Target, chorismate mutase from Methanomicrobiaceae: MDLMEARSRIEEIDMKIISLISERSDLALKVAEAKRIEGGAVRDEEQREKVISRAIDKAREYGLDPEPVKEIFELLILMNEYRQWQIAEGD

Starting design, an 89-residue minibinder: SRASLASEAIREAEEIIRAYAESGGEQEVDEELLNRALRLASELAIALESDEALSYVKFIEKLGEKDKKAGLRIAVVIMRALIHALRAS

Predicted structure:
């Protein structure tokens, strides 16, 4: 595989990552709406800890440094929480 | 640079971020600690000249009214991101 081919493959991977982030964000919004209807708290610290723990475990399984992976997932969760807040404020 | 102009706020924010990491997120959060984090996040957002970052600070403020621990947790995440952005600018 030459350099151009490798860069093209990375670009394809980047598009898939963004697509998955978008899908994840939409699903998180649906979960948050369901919890709001049930009268529960919008935030779920126990679930957050589970998500972060799984990400760390998976990072180690793949031989990745778990700290940057943890930070990525913290930002993903933050993006979802902020989006949900923005929508609620627009109501 | 923007990082130069915010250097005092960055140092103070890094102190809070470091303490949070050392506690594993289990430290007690009182009104004073949360308000200090909110002030620093605002100063960093202003230094970055980012309206979106200021909107995040408003979110943290509202969240912290109901849950100080969650407010501080998100403030730490935001301050880390803002410091990175300031240093990259």
């Amino acid at each position: 595989m030459d350099l151009m081919e490798a860069r093209s493959r990375i670009e394809e991977i980047d598009m898939k990552i963004i697509s998955l982030i978008s899908e994840r964000s939409d699903l998180a919004l649906k979960v948050a709406e369901a919890k709001r209807i049930e009268g529960g708290a919008v935030r779920d610290e126990e679930q957050r800890e589970k998500v972060i723990s799984r990400a760390i475990d998976k990072a180690r399984e793949y031989g990745l440094d778990p700290e940057p992976v943890k930070e990525i997932f913290e930002l993903l969760i933050l993006m979802n929480e902020y989006r949900q807040w923005q929508i609620a404020e627009g109501d | 640079s923007r990082a130069s102009l915010a250097s005092e706020a960055i140092r103070e924010a890094e102190e809070i971020i470091r303490a949070y990491a050392e506690s594993g997120g289990e430290q007690e959060v009182d009104e004073e600690l949360l308000n200090r984090a909110l002030r620093l996040a605002s100063e960093l957002a202003i230094a970055l000249e980012s309206d979106e970052a200021l909107s995040y600070v408003k979110f943290i403020e509202k969240l912290g009214e109901k849950d100080k621990k969650a407010g501080l947790r998100i403030a730490v995440v935001i301050m880390r991101a803002l410091i990175h952005a300031l240093r990259a600018s």

The site lay on target helices, where the nonpolar L75, L78 and M79 and the aromatic Y82 and W85 sat among the charged E45, R48, E67, E71, E74 and E81. All structures and binding effects described here were computed, and none was measured. Each swap changed a binder residue in the running best, initially the starting design, which the model could not place reliably on the target.

## Trial 1: R73→F

R73→F underperformed the starting design in silico and was dropped. It replaced a positive charge on binder helix 4 with an aromatic ring. Neither design had a dependable pose, so contacts could not explain the loss.

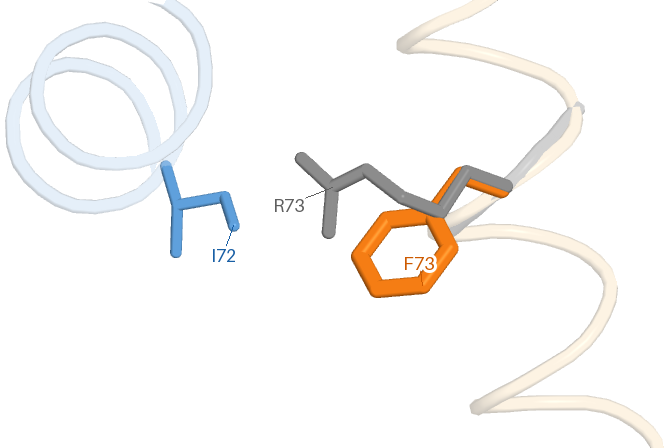
R73→F near target I72, with the old side chain in gray, the new one in orange and target residues in blue. Only one of the repeated predictions is pictured each time, with dashes for its possible hydrogen bonds; only those that persist from model to model count as bonds in the text.

## Trial 2: S55→L

With S55→L, the binder was less likely to bind, by the model. A small polar side chain on helix 3 became larger and hydrophobic, but the binder's placement stayed uncertain. The starting design remained the running best.

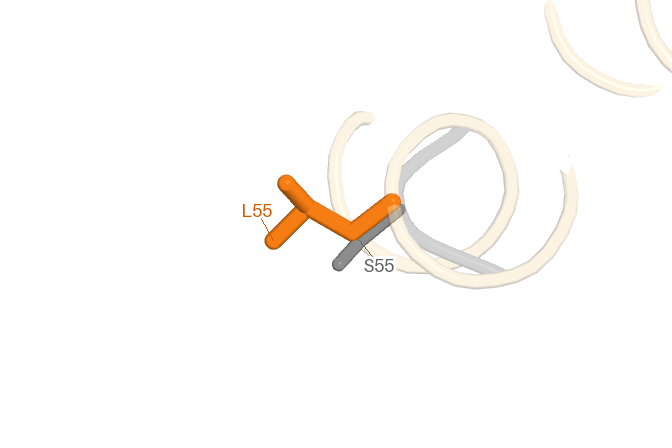
S55→L, with no target residue near enough to be drawn.

## Trial 3: S55→M

S55→M also underperformed in silico and was discarded. Methionine is more flexible than leucine, yet it too gave no settled pose. The two results suggested that position 55 disfavored hydrophobic bulk.

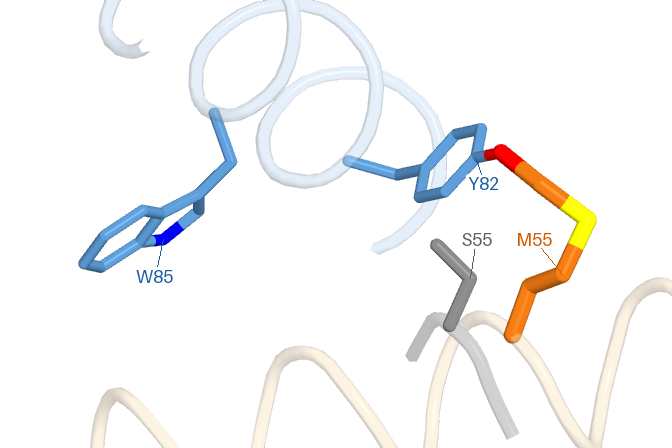
S55→M beside target Y82 and W85.

## Trial 4: V77→E

V77→E made binding less likely, by the model, so valine stayed. A carboxylate is costly to bury and may have been a poor substitute for this nonpolar group on helix 4, though there were no trustworthy contacts to confirm it.

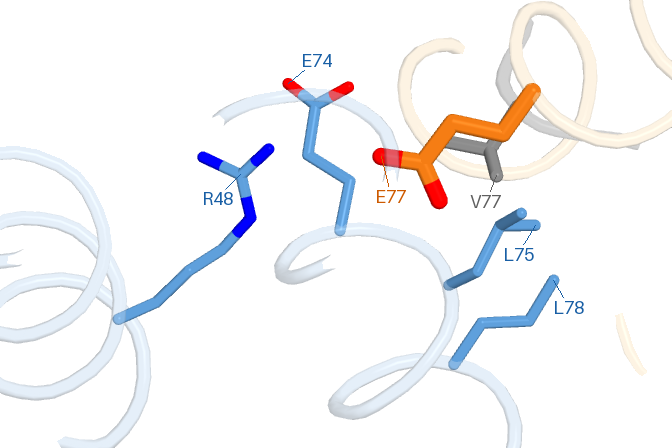
V77→E among target R48, E74, L75 and L78.

## Trial 5: F59→A/K62→I

The pair F59→A/K62→I underperformed the running best in silico and was set aside. Binder helix 3 lost a ring at one position and traded a charge for a branched hydrocarbon at the other. The pose remained unresolved, and neither swap could be blamed alone.

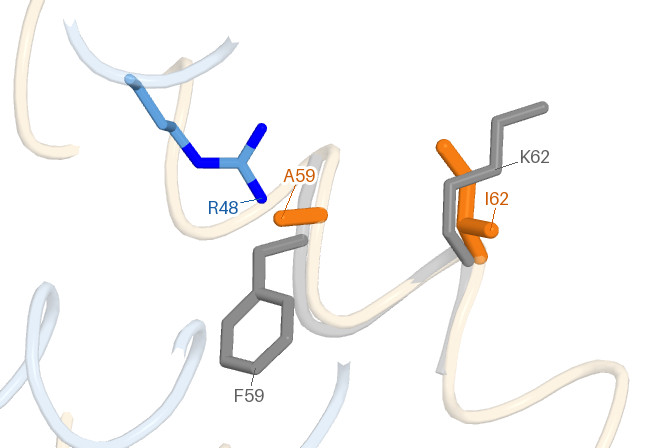
F59→A/K62→I, shown with target R48.

## Trial 6: F59→K/L63→E

After F59→K/L63→E, the design was less likely to bind, by the model. Two hydrophobic residues on helix 3 became charged, again with no reliable interface to interpret. The starting design was retained.

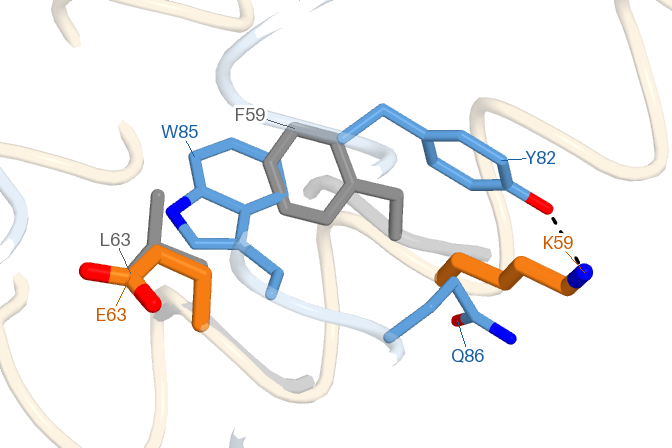
F59→K/L63→E with target Y82, W85 and Q86.

## Trial 7: A21→E/S55→G

A21→E/S55→G outperformed the starting design in silico and became the running best. The binder now had a defined pose, in which its G55 grazed target Y82 and W85. On helix 1, binder E21 lay close to target E67, a normally unfavorable meeting of like charges.

Removing the side chain at 55 may have made room for the target's rings, which would fit the losses with leucine and methionine. The swaps came together, however, so neither could take the credit.

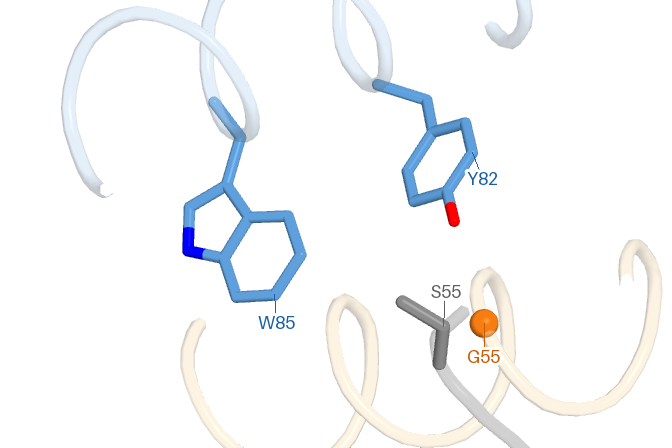
S55→G beside target Y82 and W85.

## Trial 8: F59→L

F59→L left the binder far less likely to bind, by the model, and was rejected. From helix 3, binder F59 had rested against target L78, E81, Y82 and W85; with leucine, the pose became uncertain. Hydrophobicity alone was apparently insufficient, perhaps because a branched side chain could not match a broad, flat ring against this partly aromatic surface.

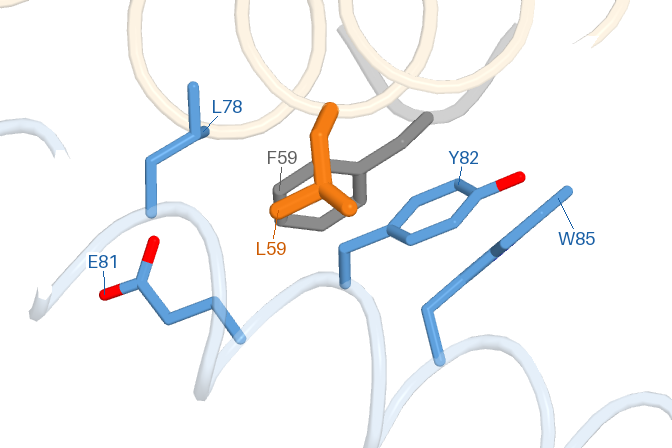
F59→L among target L78, E81, Y82 and W85.

## Trial 9: I78→L

I78→L outperformed the running best in silico and was carried forward. On binder helix 4, isoleucine had pressed against the target's L78, whereas leucine only brushed it. Elsewhere, binder Y56 gained packing against target M79, and binder A81 against target L75. Moving the side chain's branch away from the backbone may have let the surrounding surfaces fit more closely.

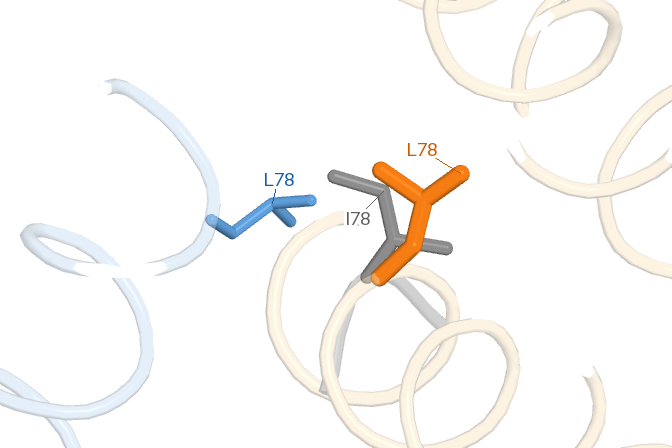
Binder I78→L next to the target's L78.

## Trial 10: E12→D/H84→R

With E12→D/H84→R, the design was about as likely to bind as before, by the model, and neither swap was kept. Binder position 12, on helix 1, had no persistent target contact in either form. On helix 4, a hydrogen bond from binder H84 to target E71 became a salt bridge from R84. The cost of taking water from charged groups may have offset their attraction.

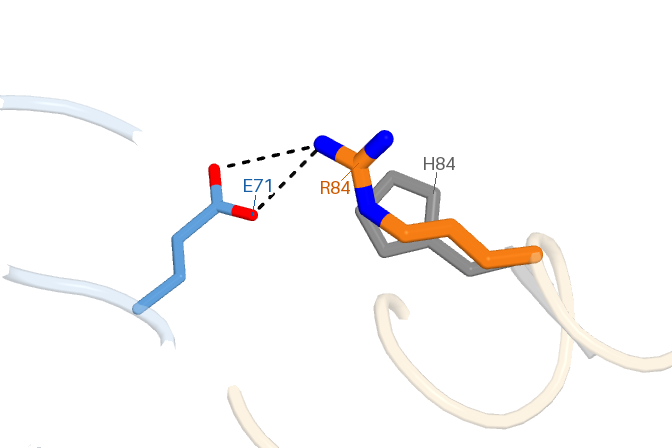
H84→R beside target E71.

## Trial 11: K62→Y/R73→K

K62→Y/R73→K roughly matched the running best in silico and was not adopted. Binder K62 had skimmed target W85, and tyrosine lay more fully against it. At binder position 73, lysine preserved the salt bridge to target E45 and stayed near the like charge of target R48. It lost arginine's packing against that residue, as well as its proximity to target R43. Gains and losses may have cancelled, or each may have mattered little.

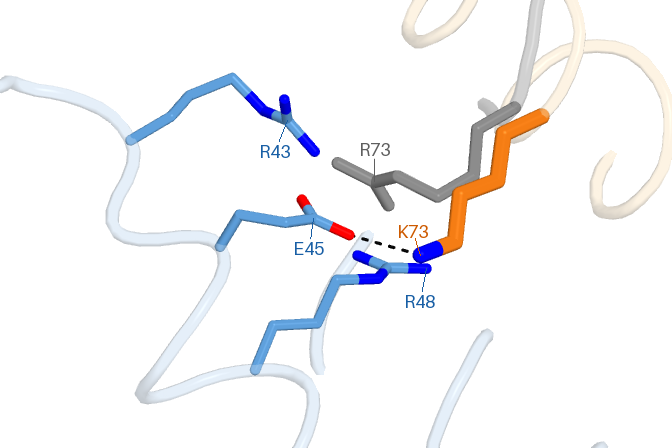
R73→K with target R43, E45 and R48.

## Trial 12: F59→M/L78→V

F59→M/L78→V underperformed by a wide margin in silico and was dropped. Binder F59 had lain against target L78, E81, Y82 and W85, with binder L78 at the edge of target L78, but the variant could not be placed reliably. Loss of the ring was a plausible cause given trial 8, although valine may have contributed.

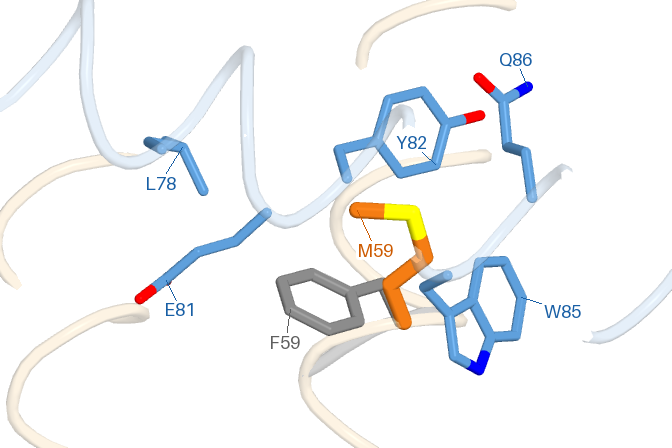
F59→M overlaid on the earlier design's pose, with target L78, E81, Y82, W85 and Q86.

## Trial 13: V77→A

V77→A made the design much less likely to bind, by the model, and valine was retained. Binder V77 had nestled against target E74 and L75, while alanine made only glancing contact with target L75. The missing methyl groups probably left a gap. Together with the earlier loss for glutamate, this pointed to a need for nonpolar bulk here.

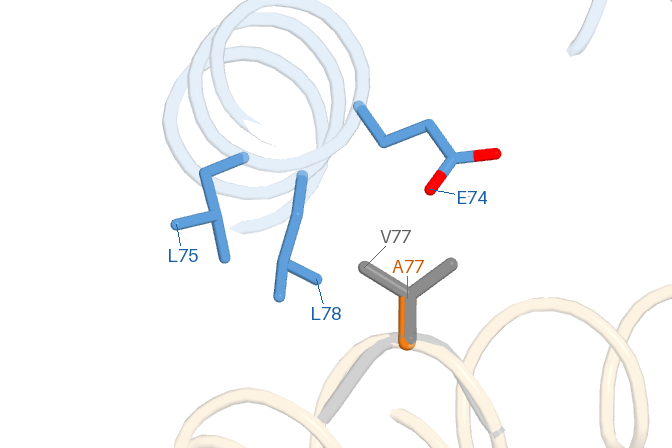
V77→A facing target E74, L75 and L78.

## Trial 14: Y56→F/L78→V

The variant Y56→F/L78→V heavily underperformed in silico and was discarded. Binder Y56, on helix 3, had covered target L78, M79 and Y82. With its hydroxyl gone and binder L78 shortened, no dependable pose remained. L78→V had now appeared in two large losses, but never alone, so the hydroxyl's importance stayed open.

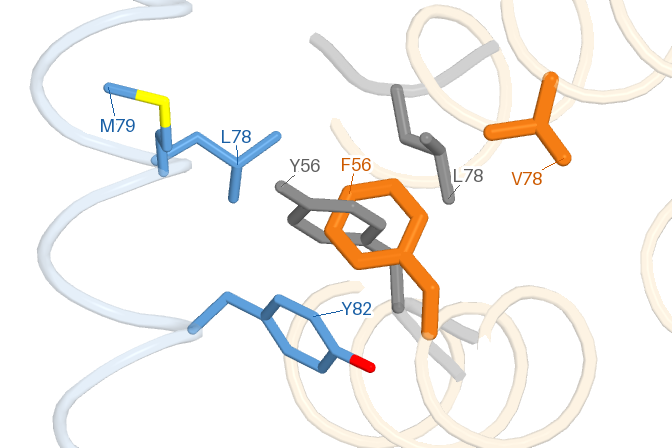
Binder Y56→F/L78→V with target L78, M79 and Y82.

## Trial 15: I74→S

With I74→S, the binder was far more likely to bind, by the model, and became the running best. On helix 4, isoleucine had leaned on target L78, whereas serine made only light contact with target L78 and E81. Binder V77 now packed against target L78 too. Meanwhile, target R43 lost both its packing with binder L63 and its closeness to the like charge of binder R73.

The smaller residue may have allowed helix 4 to seat better while easing repulsion. As in trial 9, a lighter contact at the swapped position came with new packing elsewhere.

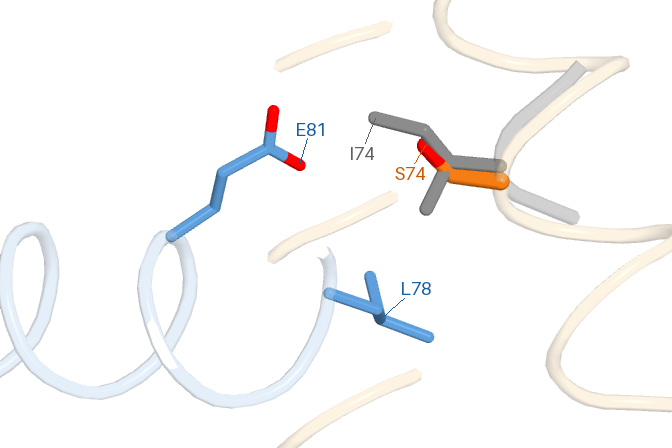
I74→S beside target L78 and E81.

## Trial 16: F59→D

F59→D sharply underperformed the running best in silico and was not kept. The ring that had met target L78, E81, Y82 and W85 gave way to a short carboxylate, and the model no longer settled on a pose. Repulsion from target E81 was possible, but neutral leucine had also fared badly, making lost aromatic packing the simpler explanation.

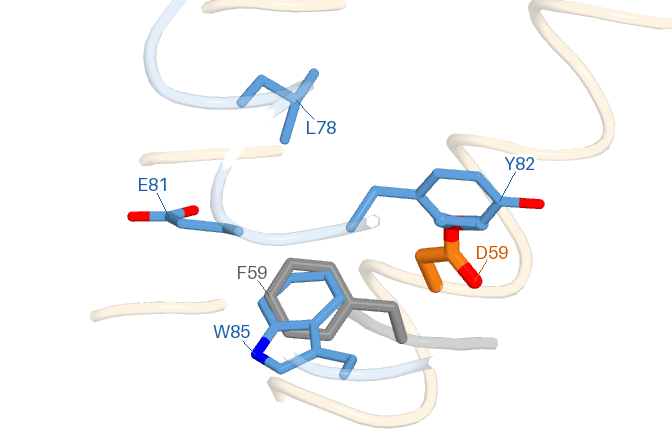
F59→D among target L78, E81, Y82 and W85.

## The overall best

The design from trial 15, carrying A21→E/S55→G/I74→S/I78→L, far outperformed the start in silico and had a confidently predicted interface.

Its sequence: SRASLASEAIREAEEIIRAYEESGGEQEVDEELLNRALRLASELAIALESDEALGYVKFIEKLGEKDKKAGLRSAVVLMRALIHALRAS

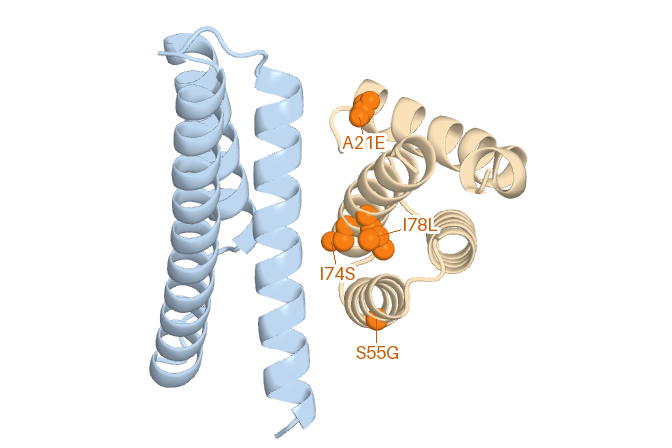
The final complex, with the target in pale blue, the binder in pale orange and the side chains that differ from the start as orange spheres.

## What the target wanted

The predictions favored aromatic packing from binder helix 3, with F59 against target L78, E81, Y82 and W85, and binder Y56 against target L78, M79 and Y82. Binder K58 added packing against target W85. On helix 4, they favored compact nonpolar residues: binder V77 against target E74, L75 and L78, and binder A81 against target L75.

Positive side chains met the site's acidic residues, with binder R73 bridging to target E45 and binder R80 to target E67, E71 and E74. Binder K58, R80 and A81 were never varied, so their roles rested on modelled contacts alone, and the value of binder E21 was never isolated.

Around this core, the predictions favored leaving room: serine over isoleucine at binder position 74, leucine over isoleucine at 78 and, less certainly, glycine at 55. They argued against bulk at 55, shrinking or charging V77, and giving up the ring of F59. Valine at 78 was also suspect, though it was only tried alongside other swaps.